Shaping a minibinder for a LexA family protein

The target is a LexA family protein from Neokomagataea, possibly a single domain of it. Its binding site combines a short helix, several strands and neighboring loops. The binder is a 70-residue helical miniprotein that meets this site with its first and third helices.

Target sequence: MTSYKGDRTTGFASPAAEACEGPVDLIAVLDLTRPQRYPMRVTGQSLESRGVRDGDIVIVDTALPLQAGRLVIACLNETLTLATVTRDQKGWWLQAATPGVPPRQLSSQEEIMLWGIVDGLVRLDP

Starting binder: NEADDLIDALQELLNLRVKVFKLLRAGKKEEAKKVLKEFFEDLKKQYRGYSDEIKKIINDYYEEIKEMIQ

Predicted starting complex, target first:
């Protein structure tokens, strides 16, 4: 149980602190009445350094503007995967969590903007 | 429960959104329409017995994807 006083999920600011201690309305907490927001179940351990654990539900928002440092959903080798986006003087870059995949420079037609930016997290089983 | 099933349905709709986008980028607009329609018809059958709230949410996501095709 990660019930604590301060830090909330990014997409569900301070009122969400009680989601782990009382009845959980996943539709409201995840804001699933906005059809640009998609839940995804996380499996695996590769993103623990980003605070994302196996079993988490992340919220992917297909309408948010790209922002450096954000976790995003990208299609890599026909598979949707979580990746980090960064920015430098040459442009935007995508770094997948998958070992051995080199960073890729994005273009204006890069698929990442249509797939979405992670904007929230719900953890049901601490 | 219905919320867990909704999460699963919405994950499938995200995969469908990606497929529709790829078909549109390939110039295959009629195929995109067919794939979307067939998927949603199957989804409606699967969720026929669920609450009106769940069915409305699924329909709203479908309509948003459908607008991509225009």
């Amino acid at each position: 149980m990660t019930s604590y006083k301060g830090d909330r999920t990014t997409g569900f600011a301070s009122p969400a602190a009680e989601a782990c201690e009382g009845p959980v309305d996943l539709i409201a907490v995840l804001d699933l009445t906005r059809p640009q927001r998609y839940p995804m179940r996380v499996t695996g351990q590769s993103l623990e350094s980003r605070g994302v654990r196996d079993g988490d539900i992340v919220i992917v928002d297909t309408a948010l503007p790209l922002q450096a440092g954000r976790l995003v959903i990208a299609c890599l080798n026909e598979t949707l995967t979580l990746a980090t986006v960064t920015r430098d003087q040459k442009g935007w870059w995508l770094q997948a969590a998958t070992p051995g995949v080199p960073p890729r420079q994005l273009s204006s037609q890069e698929e990442i903007m249509l797939w979405g930016i992670v904007d929230g997290l719900v953890r049901l089983d601490p | 429960n219905e919320a867990d099933d909704l999460i699963d349905a919405l994950q499938e709709l995200l995969n469908l959104r990606v497929k529709v986008f790829k078909l549109l980028r390939a110039g295959k607009k009629e195929e995109a329409k067919k794939v979307l329609k067939e998927f949603f018809e199957d989804l409606k059958k699967q969720y026929r017995g669920y609450s009106d709230e769940i069915k409305k949410i699924i329909n709203d996501y479908y309509e948003e994807i459908k607008e991509m095709i225009q």

Every structure and outcome here comes from a computer model of the interface, and none from a laboratory measurement. All edits are to the binder. Each variant is compared with the template, the best design so far, which changes only when a variant outperforms it.

What does Q11Y+L14S+R17M+V18W do to the first helix? Binder Q11 hydrogen-bonds to the backbone of target R41, while the other three touch target Y38, M40, T62, L80 and W115 between them.

Prediction: Affinity is expected to be much lower. The binder shifts, W18 takes up the backbone bond to target R41, and binder D4 loses its hold on that arginine. Replacing so much of one face probably disrupts the fit, though no single edit can be blamed.

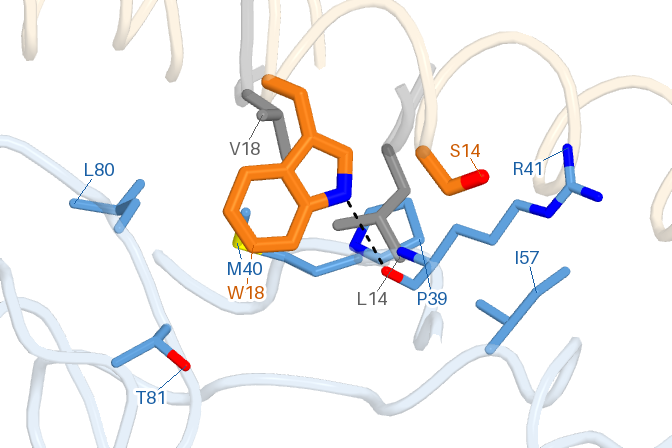
L14S and V18W near target M40, R41 and L80, with the old binder laid onto the new pose, old side chains gray, new ones orange and target residues blue. In every panel, a dashed line is a polar contact in that particular model; only those that persist from model to model count as bonds in the text.

How does F21H fare? Binder F21, late in the first helix, rests against target L114 and W115.

Prediction: Predicted affinity is about the same. H21 touches target M113 and W115, so a smaller, more polar ring seems adequate here.

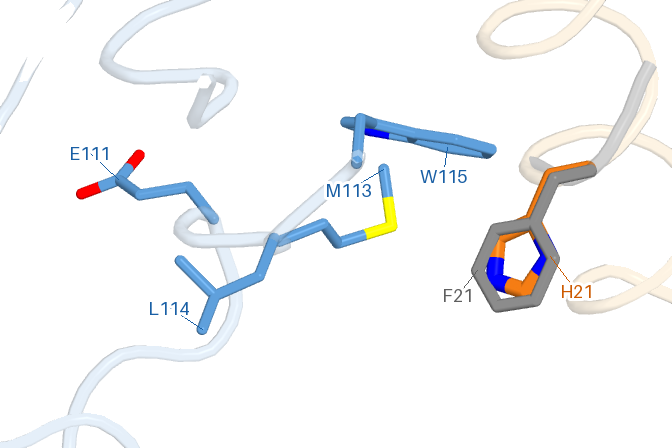
F21H beside target M113, L114 and W115.

What follows from L6E? Binder L6, early in the first helix, lies against target I27.

Prediction: Predicted affinity decreases. E6 only grazes target I27, and binder A3 and I7 lose contacts too. A charged group is probably a poor partner for this hydrophobic patch.

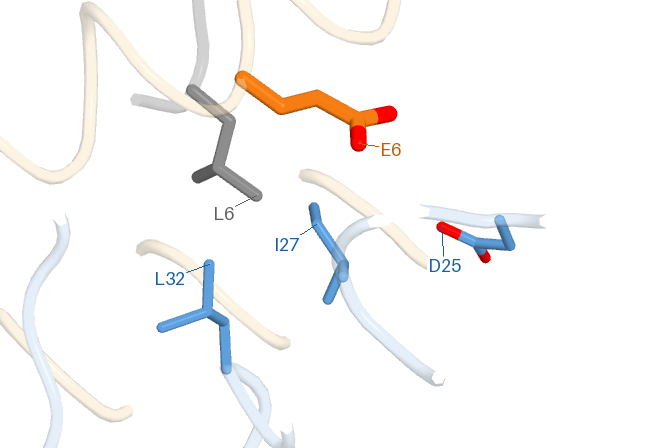
L6E near target D25, I27 and L32.

What about I7L+D60N+Y61F+E64N? Binder I7 touches target L30, P39 and R41. On the third helix, D60 skims target P35 and E64 rests on it, while Y61 lies along that loop and hydrogen-bonds to the backbone of target L32, R34 and R37.

Prediction: Predicted affinity hardly moves. F61 cannot make those bonds but still meets target P35, R37 and Y38, and L7 trades target L30 for L26. The ring at 61 may matter more than its hydroxyl, although the other edits could mask a loss.

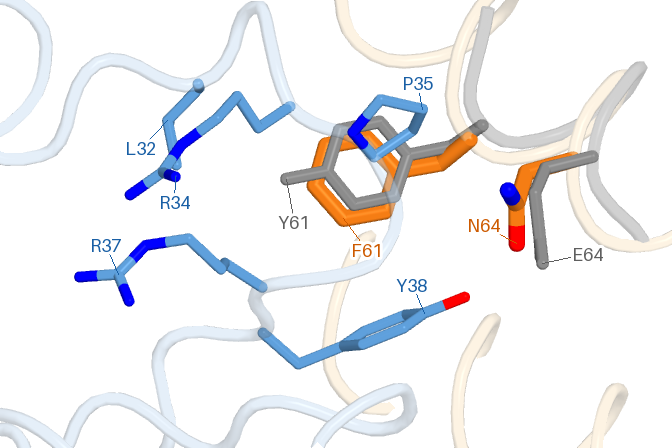
Y61F and E64N beside target R34, P35, R37 and Y38.

How does L10A+L14Y+D60E+Y61F compare? Binder L10 touches target L32 and P39, and L14 touches target Y38, M40 and L80. D60 and Y61 face the loop around target P35.

Prediction: Predicted affinity is far lower. The model finds no reliable placement for the binder, so contacts cannot explain the result. Lost bulk at 10 or a buried hydroxyl at 14 might contribute.

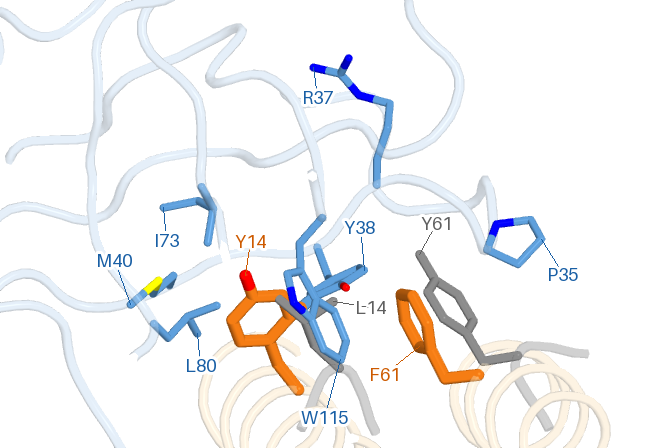
Y61F and L14Y with target P35, Y38, M40, L80 and W115.

What happens with Y61V alone? It replaces the binder tyrosine that lies along target L32 to Y38 and bonds to the backbone there.

Prediction: This edit is expected to reduce affinity. V61 reaches only target P35 and Y38 and makes no hydrogen bonds. Since phenylalanine is tolerated in an earlier combination, the missing ring is a likely cause.

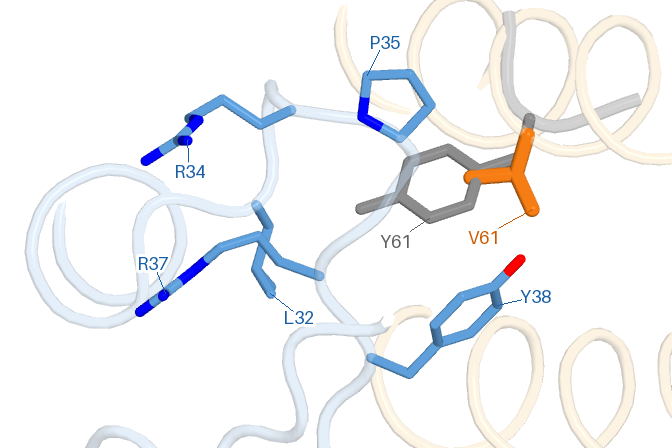
Y61V beside target L32, R34, P35 and Y38.

What is the effect of V18I? Binder V18, in the first helix, sits against target L80 and W115.

Prediction: Predicted affinity is essentially unchanged. I18 keeps target L80 but not W115, and the extra carbon appears to bring no net benefit.

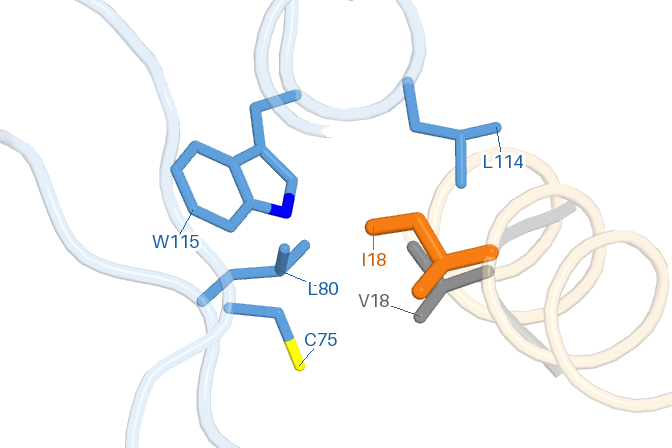
V18I near target L80 and W115.

And L14F? Binder L14, midway along the first helix, faces target Y38, M40 and L80.

Prediction: Predicted affinity increases, and this variant becomes the template. F14 keeps those partners and also reaches target I73 and W115. The larger nonpolar ring probably fills a hydrophobic pocket that leucine only partly occupies.

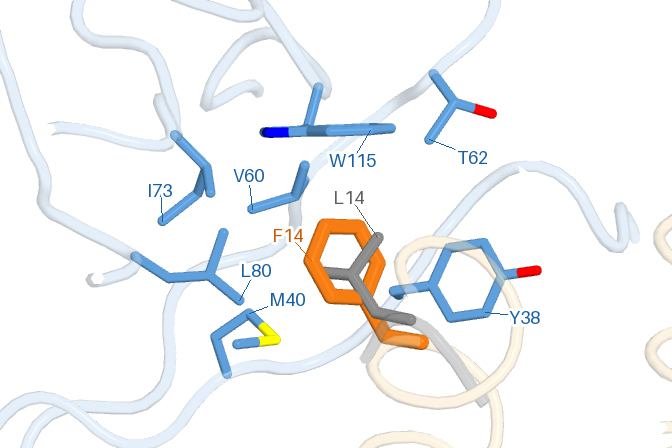
L14F among target Y38, M40, I73, L80 and W115.

What does I57E+E64Q do to the third helix? Binder I57 touches target I27, and binder E64 touches target P35.

Prediction: Predicted affinity is lower. E57 adds target T33 and Q64 adds target Q36, but binder L10 and Y61 lose touch with target L32 and R34, respectively. A charge beside target I27 may be costly, though the edits are not tested separately.

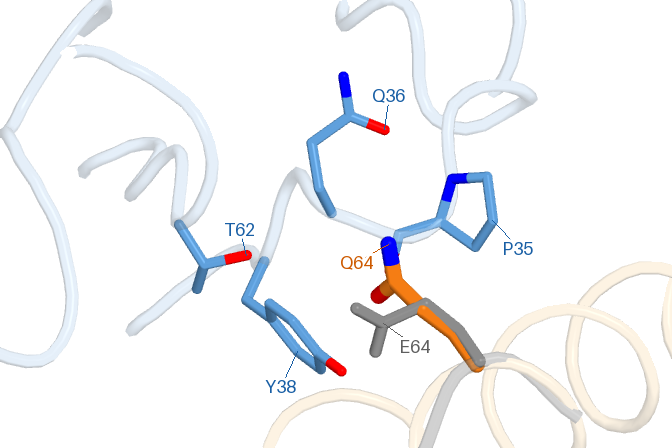
E64Q near target P35 and Q36.

How does I7V fare? In this template, binder I7 touches target L26, P39, R41 and I57.

Prediction: No clear change in affinity is predicted. V7 keeps target P39 and R41, while binder A3 picks up target L26, which may offset the smaller side chain.

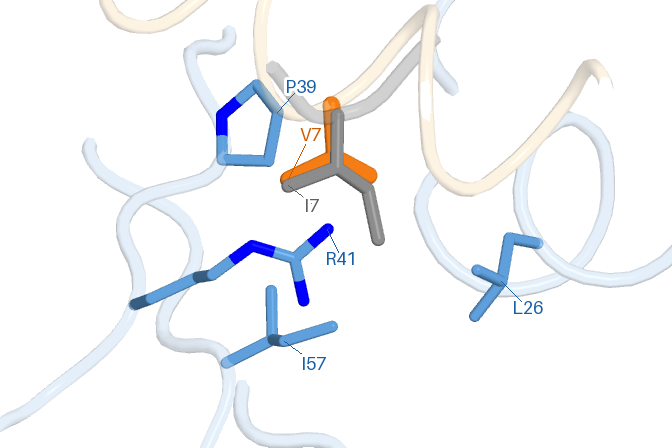
I7V with target L26, P39, R41 and I57.

What follows from F14Q? Binder F14 sits among target Y38, M40, I73, L80 and W115.

Prediction: Predicted affinity decreases sharply. Q14 retains only target Y38 and L80. It probably leaves the pocket underfilled and puts a polar amide in nonpolar surroundings.

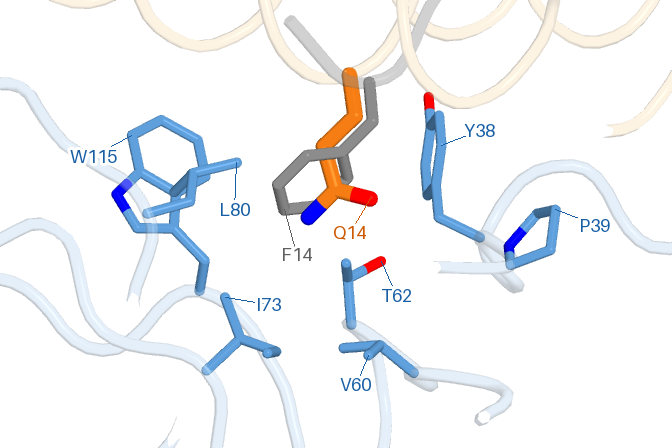
F14Q among target Y38, I73, L80 and W115.

What about R17Q? Binder R17, one turn beyond F14, lies against target Y38 and T62.

Prediction: The swap is expected to reduce affinity. Q17 gives up both partners and touches target W115 instead. Arginine's long side chain and flat tip may cover the tyrosine better.

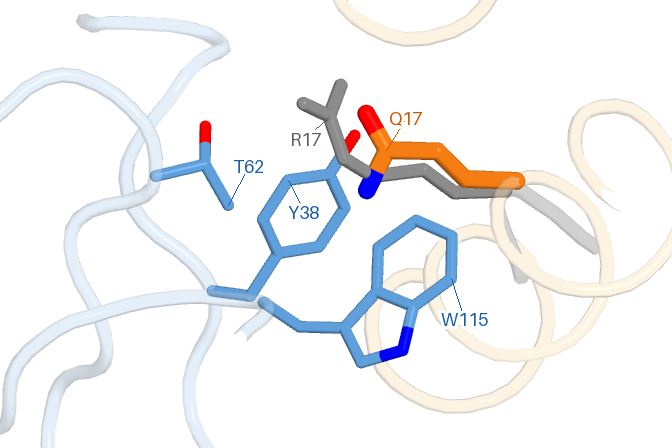
R17Q near target Y38, T62 and W115.

How does I7M+V18M compare? Binder I7 meets target L26, P39, R41 and I57, and binder V18 meets target L80 and W115.

Prediction: Predicted affinity is lower. The methionines keep most of these partners, but binder D4 and Q11 lose their hydrogen bonds to target R41, and F14 loses target L80. The longer side chains may nudge the helix out of place, with either or both responsible.

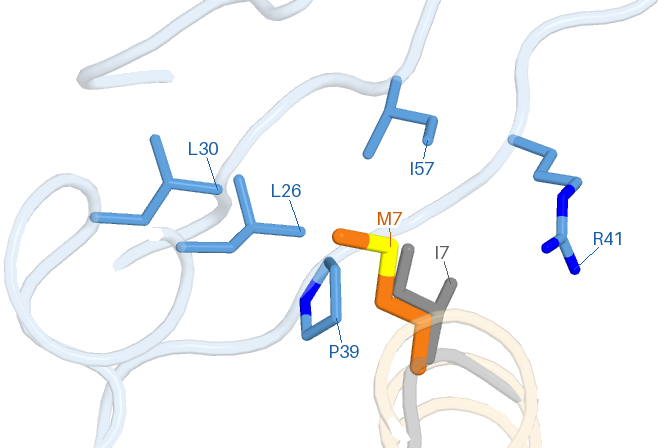
I7M near target L26, P39, R41 and I57.

What happens with D4Y+K22M+I54P+I57E? Binder D4 forms a salt bridge and a backbone hydrogen bond with target R41, and K22 brushes target C75. Binder I54 and I57 touch target P23 and I27, respectively.

Prediction: A large drop in affinity is predicted. Y4 touches target L124 but has neither link to R41, M22 meets target M113, and P54 has no lasting partner. Proline may also distort the third helix, and E57 again brings charge to target I27. Any of these could contribute.

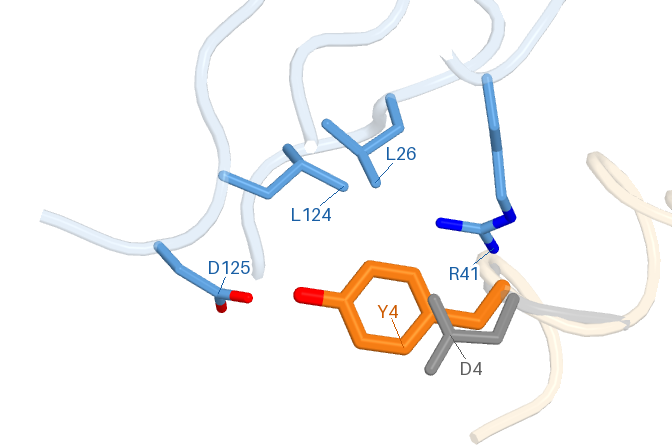
D4Y near target R41 and L124.

What is the effect of I7V+Y61H? Binder I7 touches target L26, P39, R41 and I57. Binder Y61 lies along target R34 to Y38, bonding to the backbone of target L32, R34 and R37.

Prediction: Predicted affinity is higher, and both edits enter the template. V7 loses target L26. H61 keeps the bonds to target R34 and R37 and rests against P35 and Y38. Because I7V alone is neutral, histidine probably drives the gain, perhaps as a compact ring that suits the loop, though the contacts show no obvious advantage.

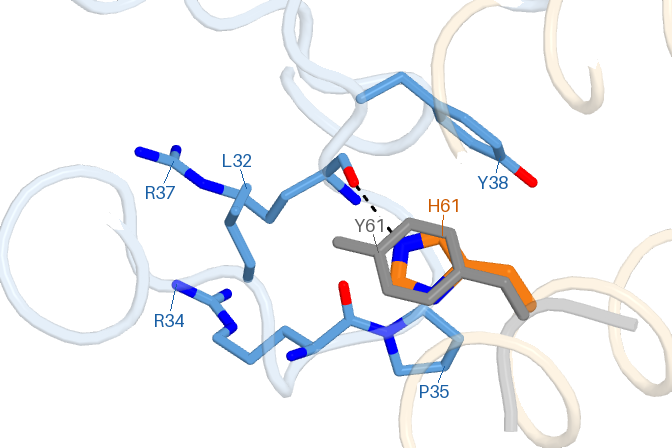
Y61H beside target R34, P35, R37 and Y38.

And A3F+K19R? Binder A3, near the start of the first helix, touches target L26, while K19 has no regular partner on the target.

Prediction: Predicted affinity stays roughly level. F3 spreads across target L26, L30 and L124, and R19 remains unengaged. Binder L10 loses target L32, which may cancel the added coverage.

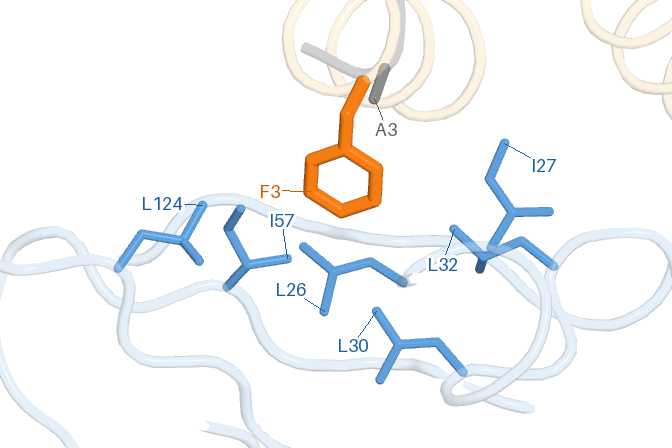
A3F near target L26, L30 and L124.

How does K22M+L36A+I57V+H61Y fare? Binder K22 skims target C75 and E78, and L36, in the second helix, has no stable target contact. Binder I57 touches target I27 and T33, and H61 bonds to the backbone of target R34 and R37.

Prediction: Predicted affinity decreases. V57 loses target T33, M22 grazes target L114, and Y61 keeps the backbone bonds. The drop is consistent with a preference for histidine at 61, but the other edits may share the blame, including L36A through the binder's own fold.

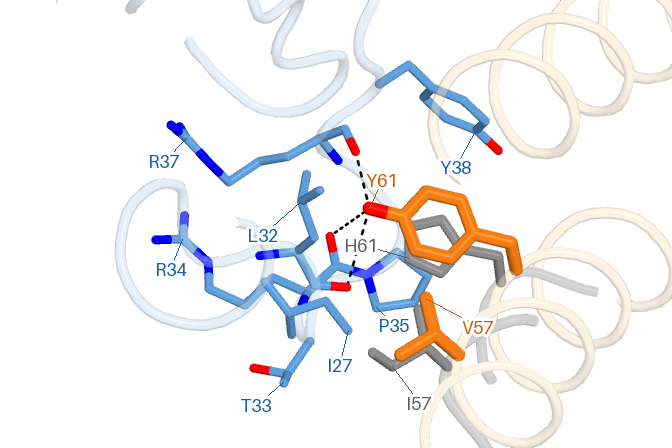
H61Y and I57V near target I27, T33, R34 and R37.

What does A3F+D4E+E12I+K22L do? Binder A3 touches target L26, and D4 in this template has only its backbone hydrogen bond to target R41. E12 has no consistent target partner, and K22 brushes target C75 and E78.

Prediction: The combination is expected to enhance affinity and becomes the template. F3 covers target L26, L30 and L124. E4 keeps the hydrogen bond, forms a salt bridge with target R41 and touches L124. I12 stays unengaged, and L22 only skims target M113. Glutamate's longer reach is a plausible contributor, since A3F brings no gain alongside K19R, but no edit is isolated.

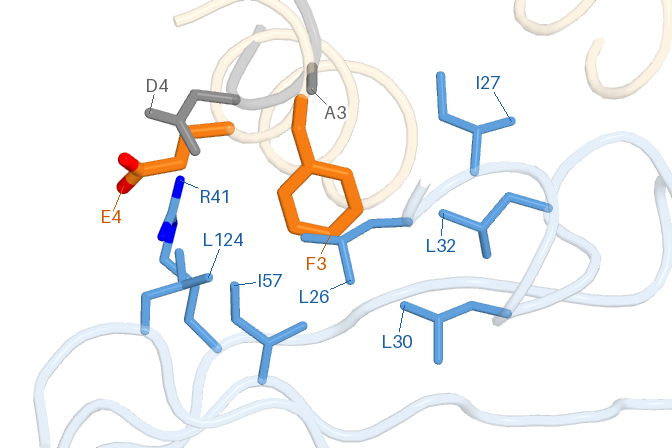
A3F and D4E near target L26, L30, R41 and L124.

This last template is the best design overall, carrying A3F+D4E+I7V+E12I+L14F+K22L+Y61H. Its predicted affinity is far higher than that of the starting binder, and its interface is modelled with confidence.

Final binder: NEFEDLVDALQILFNLRVKVFLLLRAGKKEEAKKVLKEFFEDLKKQYRGYSDEIKKIINDHYEEIKEMIQ

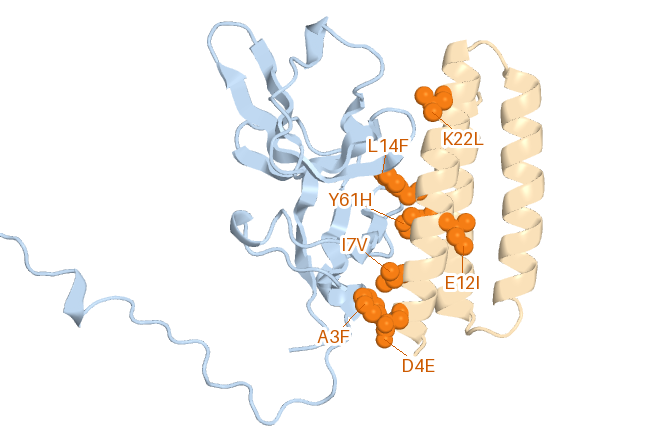
The final complex, with the target pale blue, the binder pale orange and side chains that differ from the start as orange spheres.

The predictions favor a first helix anchored by phenylalanine at binder position 14, in the hydrophobic pocket around target Y38, M40, I73, L80 and W115. Nearby, they favor arginine at 17 against target Y38 and valine or isoleucine at 18, while either phenylalanine or histidine serves at 21.

Earlier in that helix, the favored pattern is leucine at 6 against target I27 and a modest aliphatic side chain at 7. Acidic residues at 4 and 8 and glutamine at 11 engage target R41. Phenylalanine at 3 fits, although its own benefit is unproven. On the third helix, the predictions favor isoleucine at 57 and a ring at 61, preferably histidine bonding to the backbone of target R34 and R37.

They argue against glutamate at 6, glutamine at 14 or 17, and valine at 61. With less certainty, because these edits appear only in combinations, they also discourage serine or tyrosine at 14, long or bulky residues at 7 and 18, loss of the acid at 4, proline at 54 and glutamate at 57.